# Swapping side chains in a minibinder against a Phocaeicola protein

The starting design was a 90-residue minibinder that laid its fifth strand alongside a target strand and its helix against a target helix. The target was a peptidase S24/S26A/S26B/S26C domain-containing protein from Phocaeicola, possibly just one domain of it. All structures and effects on binding described here were computed, not measured.

Target: MEMGMKRIANECFFAWVESEIKSGRSVKFRVKGNSMMPLLRNGKDEVVVGPYDKEELKLFDVILFRQTDRYVLHRIIQKRGSRYLMQGDGVCRFYEECEDTDIIGVVRKVCRPSGKKIETDSMCWRLESRLWLGLGGCRGMVLRVLNRLGCCLLF

Starting design: QYEIEEKKEDNLIIAYAYVKEFNLSFRSKARKEKNGVSVGLYVSLGDDDPDDDDNWDYPLYLDVKDFAEAQELFEKFIEFFIEEMRKKLQ

Predicted starting complex, target first:
Amino acid sequence: MEMGMKRIANECFFAWVESEIKSGRSVKFRVKGNSMMPLLRNGKDEVVVGPYDKEELKLFDVILFRQTDRYVLHRIIQKRGSRYLMQGDGVCRFYEECEDTDIIGVVRKVCRPSGKKIETDSMCWRLESRLWLGLGGCRGMVLRVLNRLGCCLLF
Amino acid sequence: QYEIEEKKEDNLIIAYAYVKEFNLSFRSKARKEKNGVSVGLYVSLGDDDPDDDDNWDYPLYLDVKDFAEAQELFEKFIEFFIEEMRKKLQ
């Protein structure tokens, strides 16, 4: 019962987030989970998610979207009209499909614990993103090596 | 049913409410900024101590114009949450 209530409360929380973004507000929250490692770090980085125009969605944008009974923060790796193929930076073998109607918002800024704020349309962010994605299938191996070395960047 | 309690300081208003129906506590922290007010919205299971930051999960931060809008936003947050909880538990 308590576990089910917490899940329902979490669903209500993100329903509020969706409502606020649709009204034109941007919202900031802390990254949870490891699927966007290494660029978005679990429990450390915060993201600012805001409204978007469907025509401005580009490959590699980081998107908050609804998948079944949960909310996911992953990248667009392919666009096909109203359908999108999504993948986490730390998830090299699996992907999600979503419709444009499942998209809640676009990450506009990344806020590091140091106070550094990174715009997702900046050259720095775009370069880091392309370099990481360019590793393709090797990403899983790199993450495992970094985890074993205890690199604070990732964990 | 719930009642909102507030604690005010120079540039900070903390508001708290406990909703017994769902055993949910709600808190907002509204801080005056250069060009408006930054609002953190919090929800947690249980009748939490509003001053204990360790008990609050997943703050959502938004910007509003002033403290009046922050208060309105907090009230809307609670009511939205209650309504959604009722729908999902039926």

On the binder's strand, Y61 made a backbone hydrogen bond with target K28, and L60 rested against target F13, V17, V27 and F29. The binder's helix covered the target's helical face from M5 to W16, while binder E69 formed a salt bridge with target R25. Each mutant was made from, and compared with, the working design, meaning the best so far.

## F81N

F81N was a far poorer predicted binder and was dropped. On the binder's helix, F81 had covered target A9, C12 and F13, whereas asparagine only grazed C12. A small polar amide probably left this nonpolar patch poorly filled.

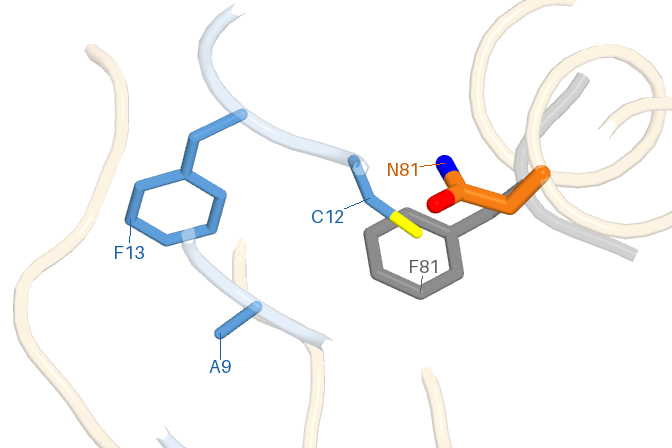
F81N beside target A9, C12 and F13, with the old side chain gray, the new one orange and target residues blue. Here and below, any dashes link polar atoms that lie close in one sampled model; some don't hold up in repeat predictions, and the text doesn't count them.

## L41M/F77W

L41M/F77W left predicted binding about the same and was not kept. Methionine on the binder's fourth strand met target W16 as leucine had. The larger ring at helix position 77 reached target F13 as well as W16, without net benefit.

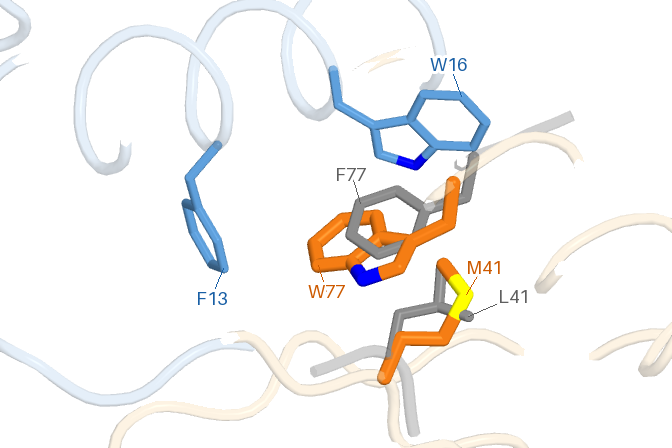
F77W and L41M with target F13 and W16.

## E21D/F81M

E21D/F81M was superior by the score and became the working design. Binder loop position 21 had no lasting target contact before or after. M81 covered the same target A9, C12 and F13 as phenylalanine. Its flexible nonpolar chain may have fitted more comfortably, though neither swap was tested alone.

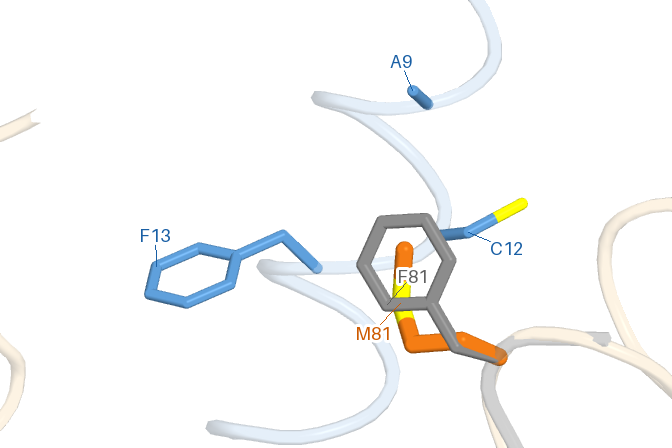
F81M with target A9, C12 and F13.

## L24I/D57N/V64P/K76Q

L24I/D57N/V64P/K76Q was much less likely to bind, by the model, and was discarded. Binder Q76 moved against target W16, but binder L73 lost that ring and D63 lost its hydrogen bond to target R25. Proline, lacking a backbone NH, may have disturbed the fifth strand at 64, although the other swaps could share the blame.

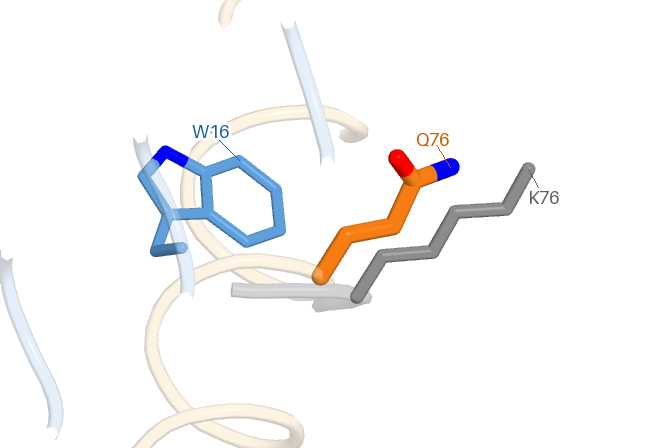
K76Q with target W16.

## P59V

Predicted binding was stronger with P59V, which was carried forward. Valine on the fifth strand touched the target only lightly, much like proline, but neighboring binder Y58 gained contact with target F13 and a hydrogen bond to N10. Valine suits strands and probably let this segment settle differently, even as binder L62 slipped off target E20 and V27.

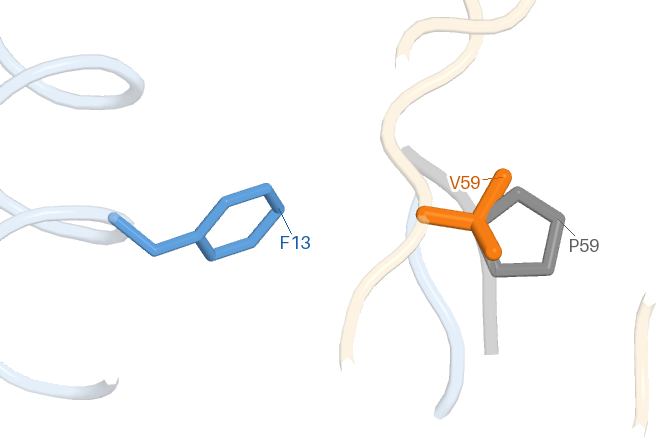
P59V with target F13.

## L12Y

L12Y made no real difference to the score and was set aside. Neither side chain on the binder's second strand engaged the target consistently.

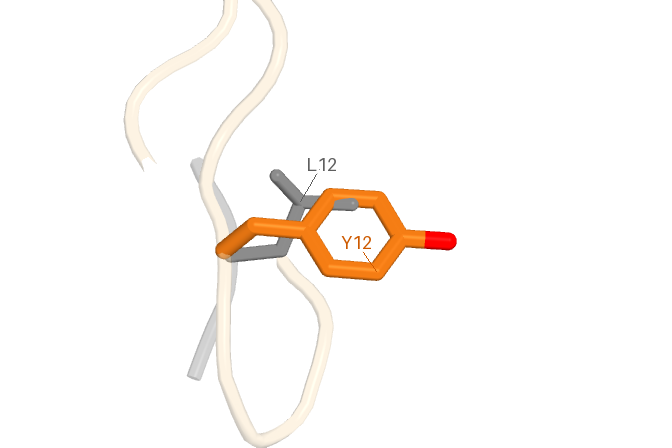
L12Y, with no target residue near enough to be drawn.

## G46D/M85F

G46D/M85F was about as likely to bind, by the model, and was not adopted. Binder loop position 46 stayed clear of the target. On the helix, F85 added target M5 to methionine's contacts with I8, A9 and C12, while binder V43 lost target F13.

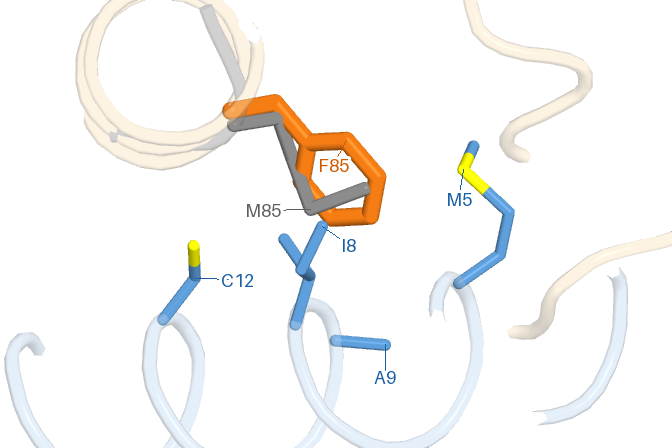
M85F with target M5, I8, A9 and C12.

## D54E

With D54E, predicted binding was essentially unchanged, so aspartate stayed. The longer acid in this binder loop gave up a salt bridge with target R30, suggesting that the bridge contributed little.

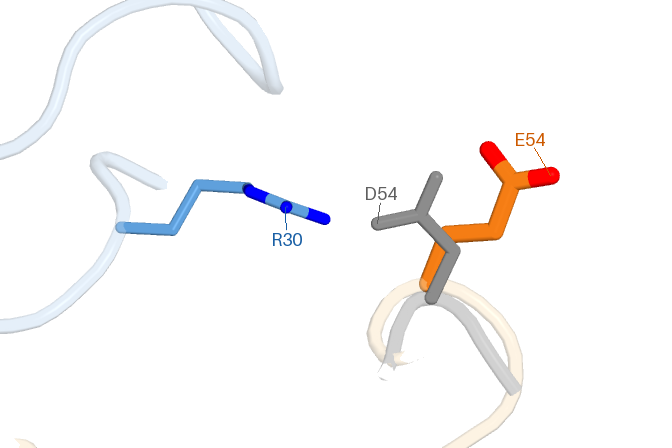
D54E with target R30.

## L62F

L62F was expected to hurt and was rejected. Leucine on the fifth strand had leaned on target R25, and phenylalanine also reached W16 and V27. However, binder L60 lost target V27, and D63 lost its hydrogen bond to target R25. The ring probably crowded its neighbors.

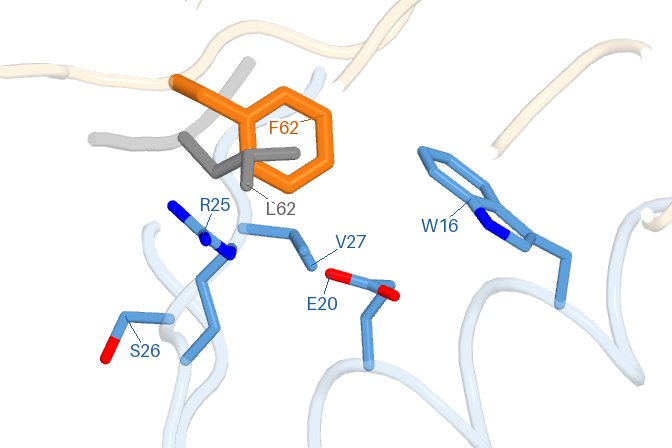
L62F with target W16, E20, R25, S26 and V27.

## R31Y/G40A/F80H/M85F

R31Y/G40A/F80H/M85F was a better predicted binder and became the working design. Binder positions 31 and 40 stayed off the target. On the helix, H80 kept phenylalanine's contacts with target A15 and W16, lost S19, and hydrogen-bonded to the backbone of C12 and W16. Binder F85 again reached target M5, and binder W56 and D57 gained backbone hydrogen bonds to target R30. Histidine's ability to both pack and hydrogen-bond may have helped, but no swap was isolated.

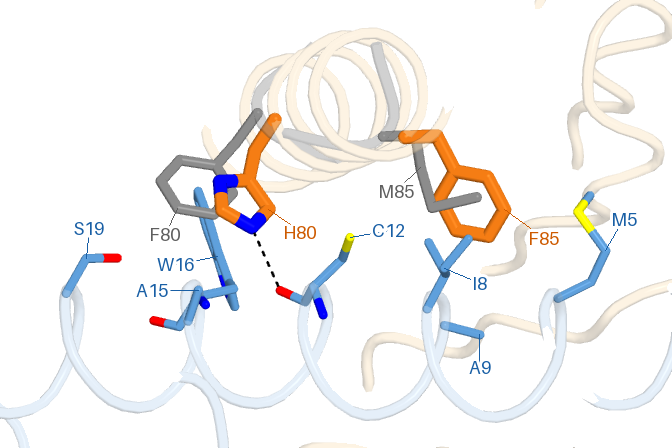
M85F and F80H with target M5, I8, A9, C12, A15, W16 and S19.

## D54E/Y61D/K76S/M81F

D54E/Y61D/K76S/M81F was inferior by the score and was dropped. Binder D61 preserved the backbone bond to target K28 but brought a negative charge near target E46. Binder S76 was scarcely able to reach target W16, and F81 added target A9 while H80 lost its bond to target C12. Repulsion and thinner packing could both have contributed.

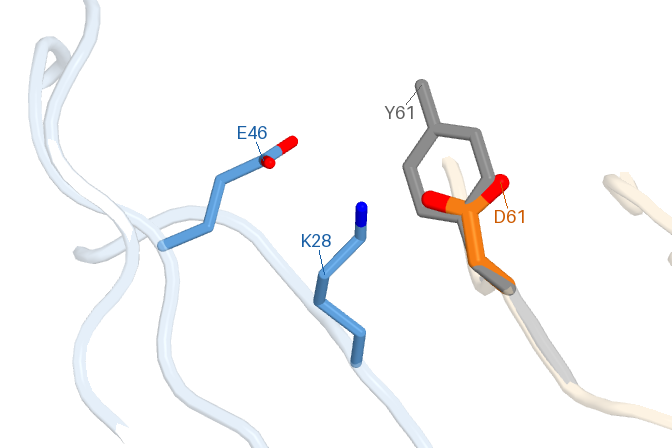
Y61D with target K28 and E46.

## V59I/L60A/F85Y/K88R

Predicted binding was far weaker for V59I/L60A/F85Y/K88R, which was discarded. Binder I59 pressed against target F13, but A60 lost leucine's contacts with target V17, V27 and F29. On the binder's helix, Y85 lost target M5, while R88 kept the salt bridge to target E11. An underfilled hydrophobic pocket at 60 was a plausible cause, though not an isolated one.

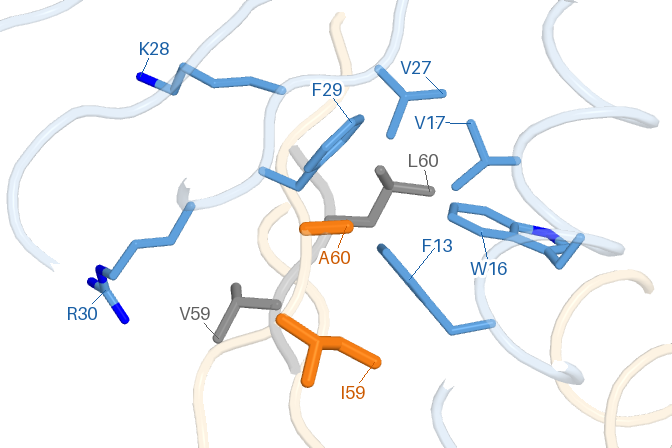
L60A and V59I with target F13, W16, V17, V27, K28, F29 and R30.

## E69K

E69K was a poorer predicted binder, so glutamate remained. Reversing this charge on the binder's helix removed the salt bridge with target R25, and binder L41 also lost target W16. The arginine apparently favored an acidic partner.

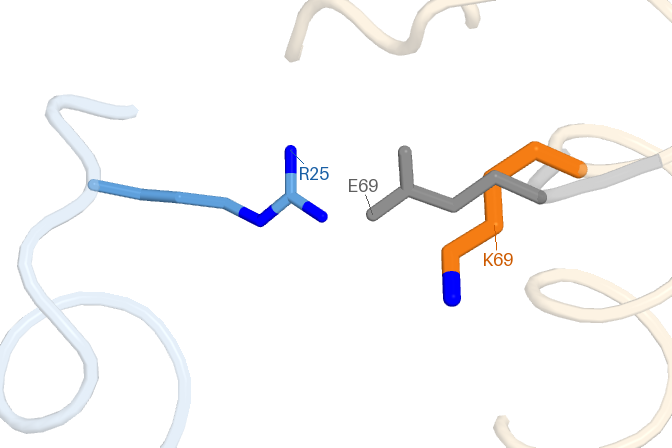
E69K with target R25.

## L45H

L45H was expected neither to help nor to hurt and was not kept. Histidine on the fourth strand retained leucine's contact with target M5 but lost K6, suggesting a tolerant position.

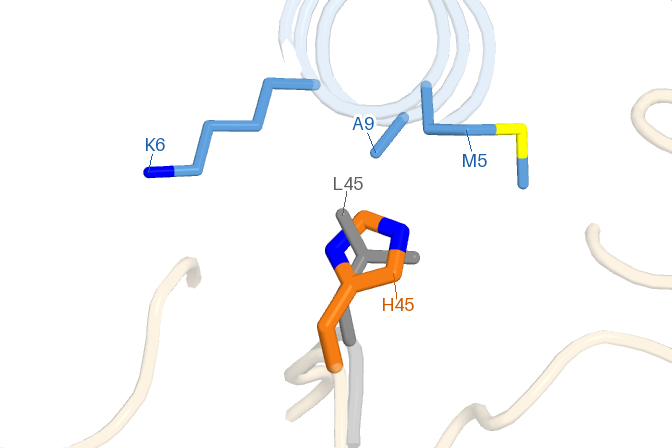
L45H with target M5, K6 and A9.

## L62K/F77L

L62K/F77L was less likely to bind, by the model, and was rejected. Binder K62 traded leucine's packing against target E20, R25 and V27 for a salt bridge to E20, with its charge close to positive R25. The smaller binder L77 kept target W16 but lost F13. The new bridge apparently could not offset these costs.

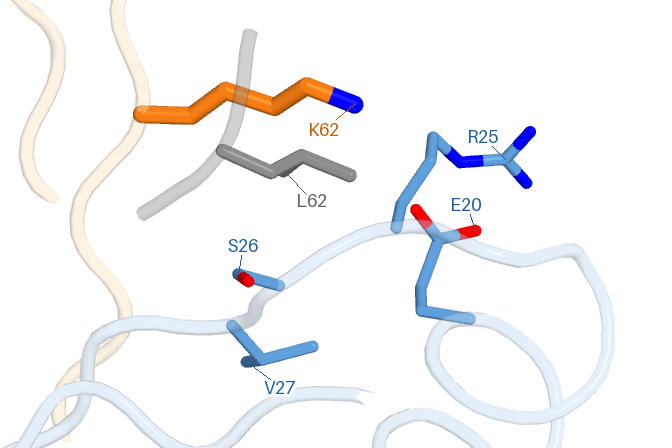
L62K with target E20, R25, S26 and V27.

## L60E/H80F

L60E/H80F weakened predicted binding and was dropped. Binder E60 abandoned the nonpolar pocket for a salt bridge and backbone bond with target K28, ending up near negative target E46. Binder F80 could not make histidine's hydrogen bonds to the target helix. Either loss might have mattered.

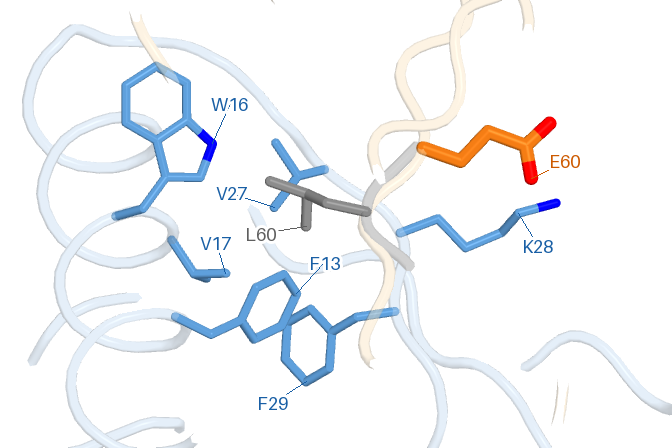
L60E with target F13, W16, V17, V27, K28 and F29.

## D57W/Y61K

D57W/Y61K was far inferior by the score and was discarded. Binder K61 kept the backbone bond to target K28 and gained a salt bridge to target E46. In the binder's loop, W57 lay against target K6 and A9 and bonded to K32, while positions 56 and 57 lost their bonds to target R30. Binder L60 also lost target F29. The bulky tryptophan may have displaced the loop and strand, although the lysine was not tested separately.

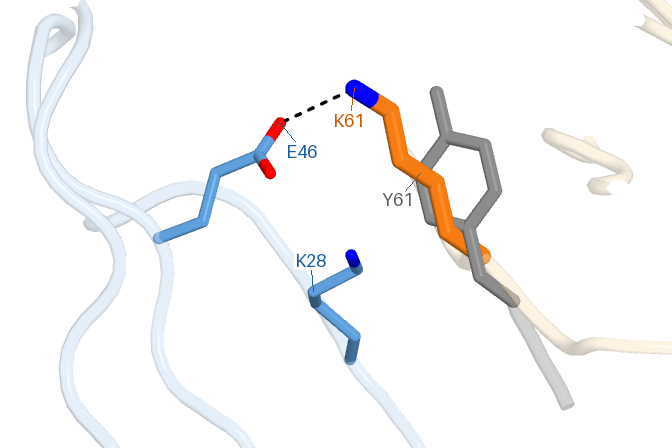
Y61K with target K28 and E46.

## F22Y/L62I

F22Y/L62I was expected to hurt and was not kept. Binder loop position 22 still only brushed target M5, and I62 met target E20, R25 and V27 just as leucine had. These contacts did not explain the decline, though binder W56 and D57 lost their bonds to target R30.

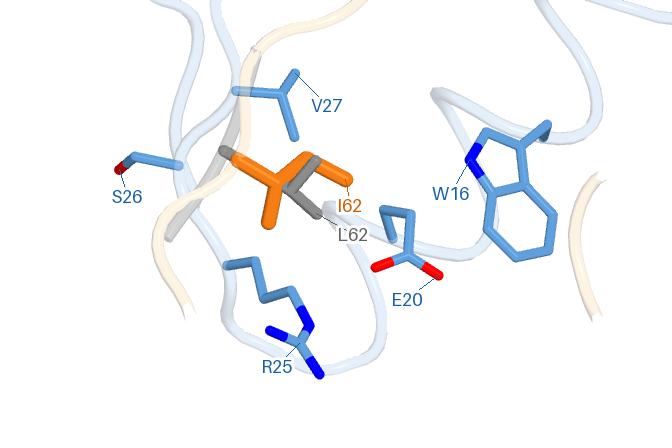
L62I with target W16, E20, R25, S26 and V27.

## What this target wants from a binder

The best design carried E21D, R31Y, G40A, P59V, F80H, F81M and M85F. It was a far better predicted binder than the start, with a confidently modelled interface.

Final design: QYEIEEKKEDNLIIAYAYVKDFNLSFRSKAYKEKNGVSVALYVSLGDDDPDDDDNWDYVLYLDVKDFAEAQELFEKFIEHMIEEFRKKLQ

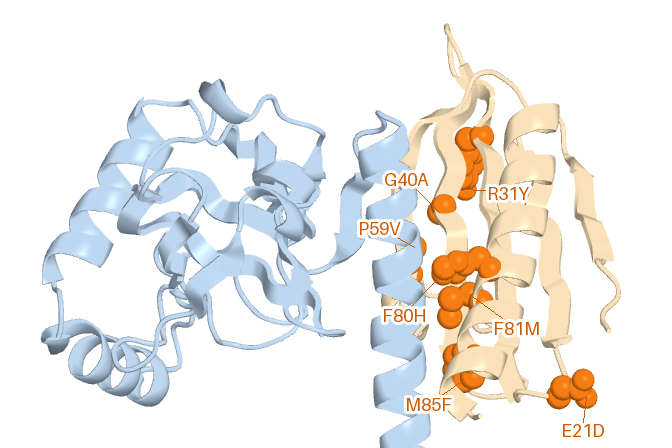
The final complex, with the target pale blue, the binder pale orange and side chains that differ from the start as orange spheres.

Along the binder's fifth strand, the predictions favored valine over proline at 59, leucine at 60 filling the pocket of target F13, V17, V27 and F29, and leucine at 62. They also favored keeping the backbone hydrogen bonds from binder 56 and 57 to target R30, from Y61 to target K28, and from D63 to target R25.

On the binder's helix, they favored an acid at 69 facing target R25 and a sizable nonpolar residue at 81 over target C12 and F13. The best design also placed L73, K76, F77 and H80 around target W16, F85 over target M5 and I8, and K88 opposite target E11, though their separate contributions were not established.

The predictions argued against asparagine at binder position 81, lysine at 69 and phenylalanine at 62. Less certainly, because other swaps came with them, they disfavored a small or charged residue at 60, a charge at 61 or 62, tryptophan at 57 and proline at 64. Extra contacts or a new salt bridge did not reliably improve predicted binding when existing packing or backbone bonds were lost.